# Shaping a minibinder against glucosyl-3-phosphoglycerate synthase

The target is glucosyl-3-phosphoglycerate synthase from Halobacteroidaceae, possibly a single domain of it: MNVALVIPAYNEEERIENVIRTAQRSDVLSEIVVVSDGSTDNTVQVALECNVQTVALPINQGKGAAMQYGVENTDSEIIVFLDADLVNLKVEHIESLVNPIIEDNMDMTCGVFQAGRDSTDMHHKITPWLTGQRAAKREVIESCTDLTESKYGAELSLTKKAVEEKLKVKKVCLKGLTHTTKEEKIGLVKGFWARLKMYWQVISYFRKNDLKYDSIDAVME

The starting design is a minibinder of 65 residues: MLSYKLEPTDKPDRYILEIISEDGEVLKRFKNIPKDAEVFYYDKETGEFVYIPLSNKDKLKVIIK

The site centers on a target strand running from Gln53 to Ala56, with which the binder's fourth strand pairs through backbone hydrogen bonds. Nearby, a target helix offers the nonpolar Val44 and Leu48. Another helix presents Tyr69, Glu72 and Asn73, which form a more polar patch together with the target's acidic Glu31 and Asp75.

Every structure and every effect on binding described here comes from a computer model and its assessment of the interface, not from measurement. Each variant makes one substitution in the incumbent, the best design so far, and is compared with it.

## The loops and the paired strand

What happens if a loop residue becomes proline, as in A37P? The binder's Ala37 sits just before the fourth strand and only grazes the target's Ala56 and Pro58. The substitution is predicted to impair binding, so alanine stays. No reliable bound arrangement emerges, but proline restricts the backbone and may distort the approach to the paired strand.

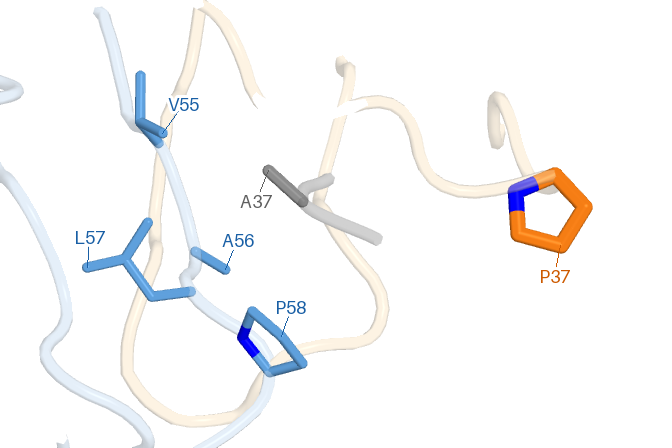
A37P is overlaid on the incumbent's pose, with the old side chain gray, the new one orange, and target Val55, Ala56, Leu57 and Pro58 blue. Only one of the repeated predictions is pictured each time, with dashes for its possible hydrogen bonds; the description keeps to bonds found in a majority of the models.

How does an aromatic ring fare at the end of the chain, with K65Y? The binder's Lys65 lies against target Glu49 and Asn51 and hydrogen-bonds to the backbone of that glutamate. Predicted binding is impaired, and the variant is dropped. The model cannot place it with confidence; perhaps tyrosine fails to replace a flexible, positive side chain beside an acidic residue.

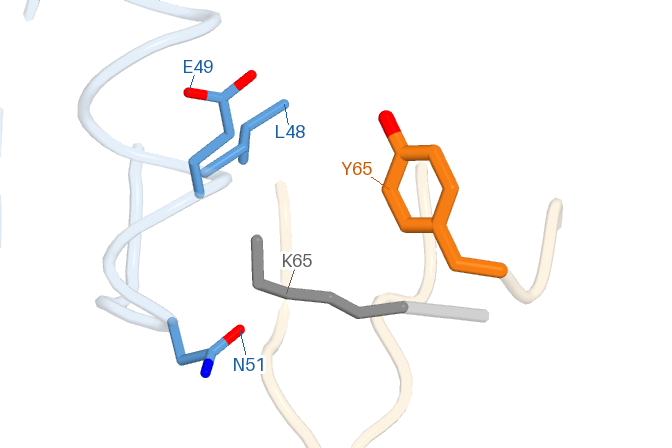
K65Y is overlaid on the incumbent's pose beside target Leu48, Glu49 and Asn51.

What about the same ring in another loop, through I33Y? The binder's Ile33 makes only glancing contact with target Val55 and Asn73. This too is predicted to impair binding, leaving the starting design in place. The variant's position is uncertain, though one plausible reading is that a lightly contacting residue need not have room to grow.

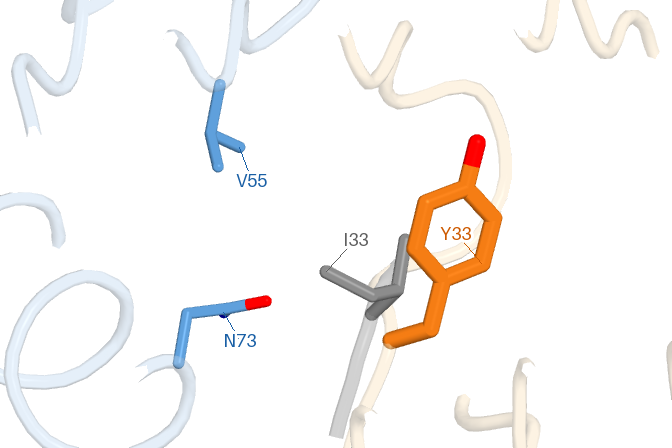
I33Y is shown with target Val55 and Asn73.

What does E38Q, which removes a charge from the fourth strand, do? The binder's Glu38 shares a backbone hydrogen bond with target Ala56. Predicted binding is essentially unchanged, and the incumbent stays. Gln38 keeps that bond, while binder Tyr42 gains a backbone hydrogen bond to target Gln53. Since the pairing uses main-chain atoms, it probably has little need of the negative charge.

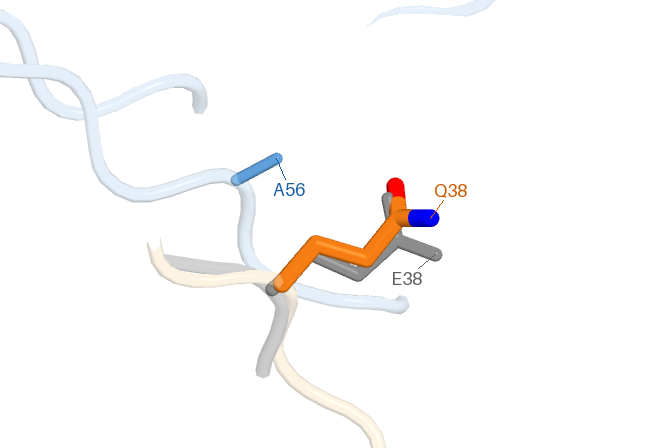
E38Q is shown with target Ala56.

And if a loop side chain is removed altogether, as in D36G? The binder's Asp36 rests against target Pro58. The substitution is predicted to improve binding, and this variant becomes the incumbent. Gly36 hardly reaches that proline, while binder Tyr42 gains the backbone bond to target Gln53. That bond also appeared with E38Q to no benefit, so a likelier explanation is that glycine lets the loop relax or removes a poorly placed charge.

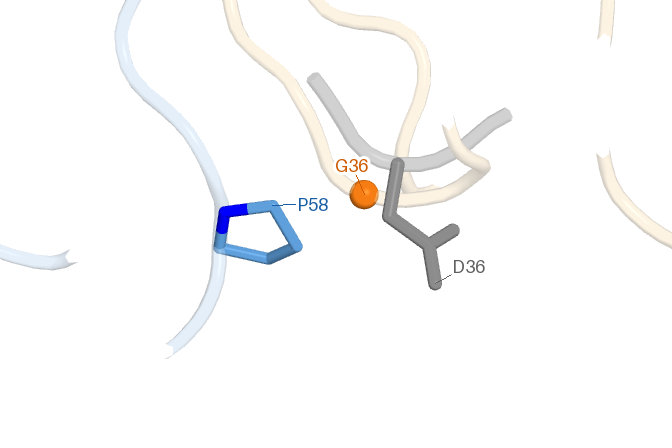
D36G is shown with target Pro58.

## The acidic patch and the strand's surroundings

What follows from reversing a charge in the third strand, with K28E? In the incumbent, Lys28 forms salt bridges with target Glu31 and Asp75 and a hydrogen bond to the backbone of target Asn73. The reversal is predicted to impair binding and is not kept. No dependable complex is obtained, but a glutamate here would presumably repel the acids that lysine attracts.

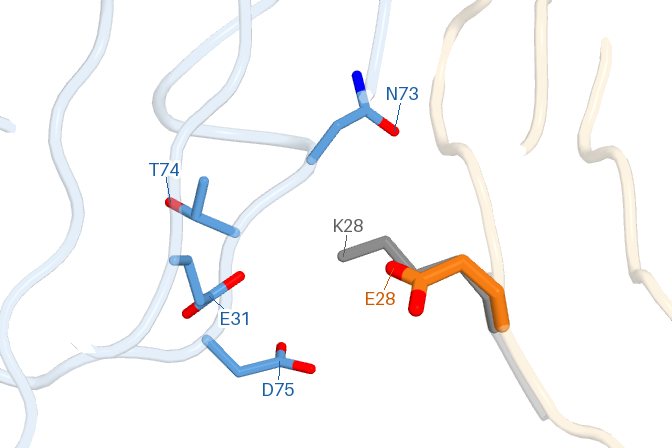
K28E is shown with target Glu31, Asn73, Thr74 and Asp75.

How does the loop before the paired strand respond to A37D? The binder's Ala37 now brushes target Ala56, Leu57 and Pro58. Aspartate is predicted to impair binding severely, so alanine remains. The model finds no convincing placement. A carboxylate may be costly to shield from water beside these nonpolar residues, and together with the proline result this suggests a need for something small, neutral and undemanding of the backbone.

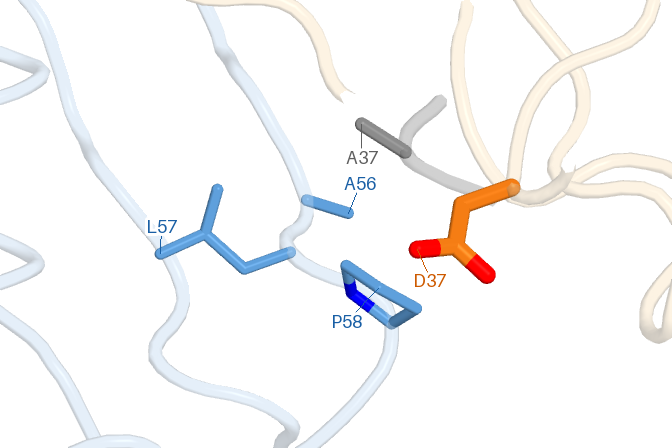
A37D is overlaid on the incumbent's pose beside target Ala56, Leu57 and Pro58.

What if the fourth strand takes a hydrophobic ring, through E38F? The binder's Glu38 still engages the target through its backbone bond to Ala56. The ring is predicted to improve binding and is carried forward alongside Gly36. Phe38 preserves the bond and also settles against target Val44, Leu48 and Ala56.

Its neighbors adjust: binder Phe40 trades packing against target Val44 and Thr54 for Asn51 and Val52, and binder Tyr42 loses its bond to target Gln53. Because glutamine made no difference here, the gain probably comes from covering nonpolar surface rather than from losing the charge.

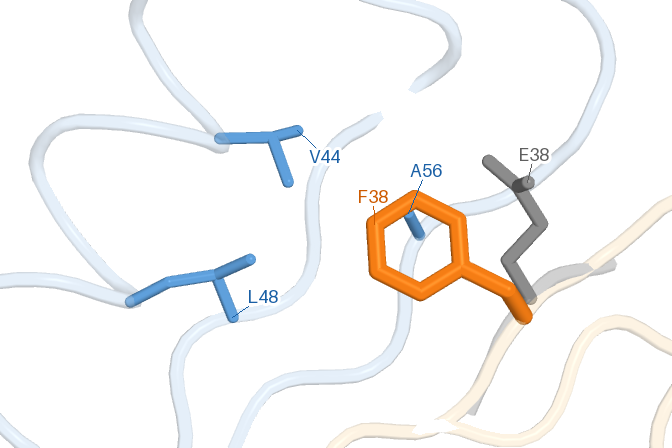
E38F is shown with target Val44, Leu48 and Ala56.

## Along the polar helix

What does a positive charge do beside the target's Glu72, as in N32K? The binder's loop residue Asn32, hydrogen-bonded to that glutamate at the start, now only skims it and target Tyr69. Lysine is predicted to impair binding and is set aside. Yet Lys32 does form a salt bridge with target Glu72. The contacts alone do not explain the loss, although restraining a long side chain may cost more than the bridge returns.

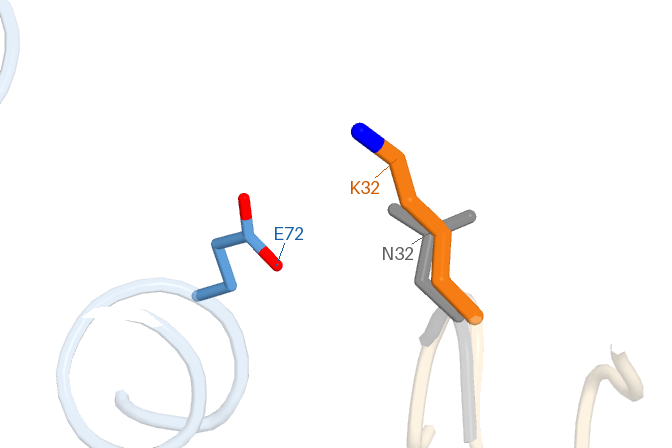
N32K is shown with target Glu72.

How do two basic residues compare, with K31R? The binder's Lys31, in the same loop, makes a backbone hydrogen bond to target Asn73. The exchange leaves predicted binding about where it was, and lysine is retained. Arg31 makes the same bond, which suggests that either side chain can support this main-chain contact.

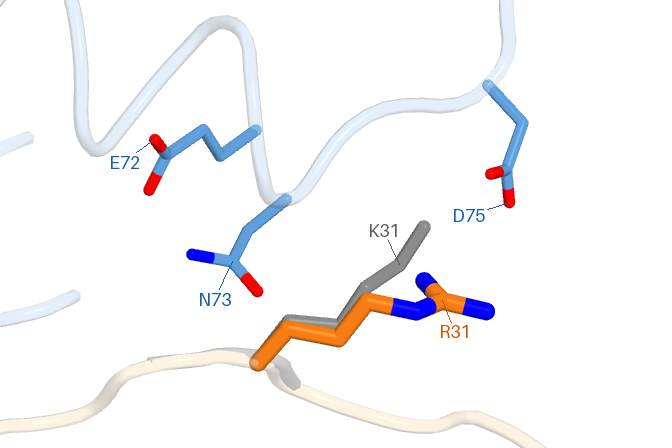
K31R is shown with target Glu72, Asn73 and Asp75.

What comes of trading a ring for a charge in the third strand, through F30K? The binder's Phe30 nestles against target Gln53, Val55 and Asn73. Binding is predicted to be greatly impaired, so the incumbent stands. There is no trustworthy pose to inspect, but lysine likely gives up a broad packing surface while bringing a charge close to the nonpolar valine.

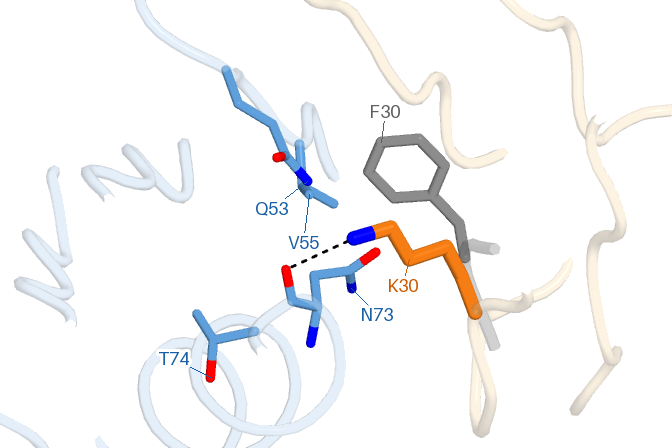
F30K is shown with target Gln53, Val55, Asn73 and Thr74.

How does a short hydroxyl side chain behave in the loop, with N32S? The binder's Asn32 still has only faint contact with target Tyr69 and Glu72. Serine is predicted to improve binding and joins the incumbent. Ser32 sits against target Glu72, hydrogen-bonds to it, and adds a backbone hydrogen bond to target Asn73.

Elsewhere, binder Arg14 gains packing against target Tyr69 and a salt bridge to Glu72, and binder Lys31 gains a salt bridge to target Asp75. A small residue may let the whole loop seat closer, which would also fit the poorer showing of the long lysine.

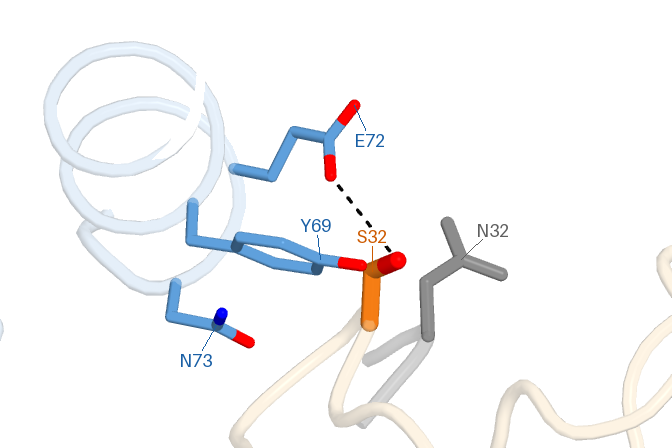
N32S is shown with target Tyr69, Glu72 and Asn73.

## Across the binder's strands

What does swapping phenylalanine for lysine do in the fifth strand, as in F49K? The binder's Phe49 began against target Leu48 and Asn51, but has no consistent target contact in the incumbent. The substitution is predicted to improve binding and is adopted. Lys49 merely grazes target Asn51, so direct contacts do not account for the gain. Possibly a polar residue suits a position whose ring no longer has a job at the interface.

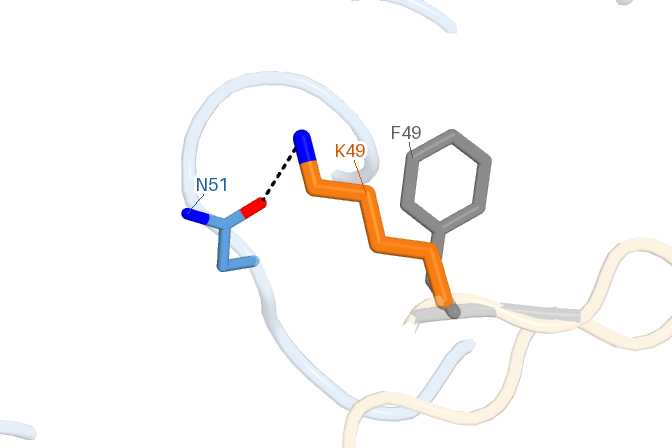
F49K is shown with target Asn51.

What happens when a neutral amide faces the acidic patch, with K28Q? The binder's Lys28 currently forms a salt bridge with target Glu31 and hydrogen-bonds to the backbone of target Asn73. Glutamine is predicted to impair binding sharply and is discarded. Gln28 scarcely reaches target Glu31, Gln53 and Asn73. Binder Arg14 also loses its salt bridge to target Glu72, although binder Tyr42 regains its backbone bond to target Gln53. Read alongside K28E, this suggests that avoiding repulsion is not enough, and that lysine's charge and reach matter in themselves.

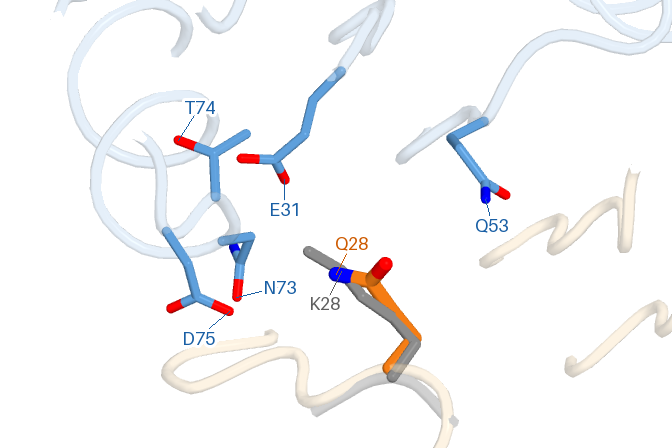
K28Q is shown with target Glu31, Gln53, Asn73, Thr74 and Asp75.

How does the paired strand take a positive charge, through F38K? The binder's Phe38 lies against target Leu48 and Ala56 and keeps its backbone bond with the latter. This substitution is predicted to impair binding heavily, and phenylalanine stays. The variant cannot be placed reliably. Lost nonpolar packing is probably only part of the cause, since glutamate and glutamine both allowed the strands to pair; lysine itself may be unwelcome here.

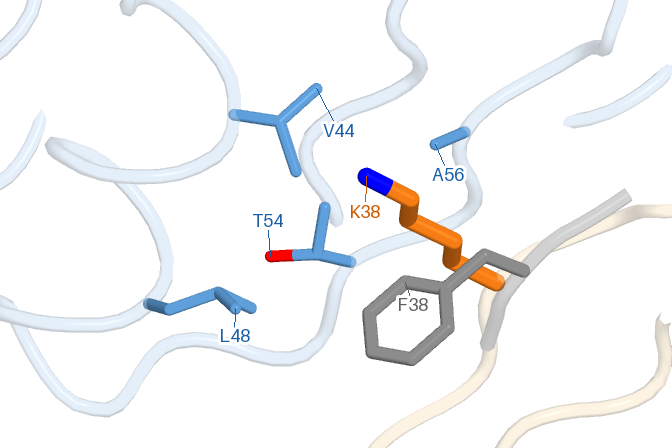
F38K is overlaid on the incumbent's pose beside target Val44, Leu48, Thr54 and Ala56.

## The whole interface

The best design carries N32S, D36G, E38F and F49K, which together are predicted to improve binding greatly over the start. Its modelled interface is a confident one, and its sequence is: MLSYKLEPTDKPDRYILEIISEDGEVLKRFKSIPKGAFVFYYDKETGEKVYIPLSNKDKLKVIIK

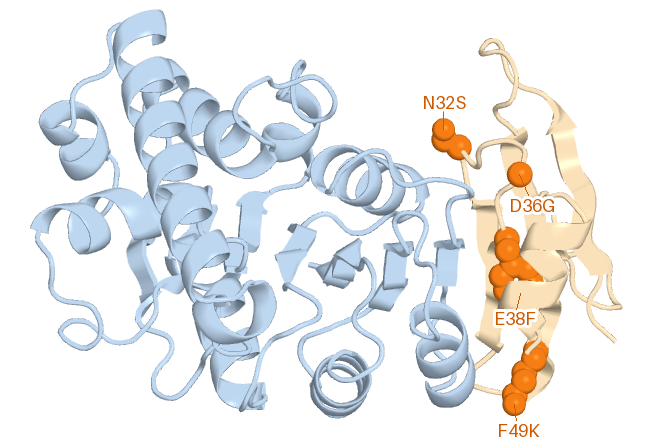
The final complex shows the target in pale blue and the binder in pale orange, with side chains that differ from the start as orange spheres.

So what does this target want? The predictions favor a binder strand whose positions 38 and 40 pair with the backbone of target Ala56 and Thr54, while their aromatic side chains cover target Leu48. Binder Tyr41 and Tyr42 extend this surface to target Gln53 and Asn51. Nonpolar binder residues also serve next door, where Phe30 and Ile33 cover target Val55, and Pro34 meets target Leu57 and Tyr69.

At the polar patch, the modelled interface matches the target's acids with positive binder residues: Lys28 with Glu31, Arg14 with Glu72, and Lys31 with Asp75. The predictions also favor a small hydrogen-bonding serine at binder position 32, glycine at 36, alanine at 37, and lysine over the aromatics compared at 49 and 65.

They argue against removing the binder's positive charge at 28, putting lysine at 30, 32 or 38, enlarging 33 to tyrosine, or placing proline or aspartate at 37. Rings are favored where they have nonpolar target surface to cover, and charges where they can reach a partner without crowding the fit.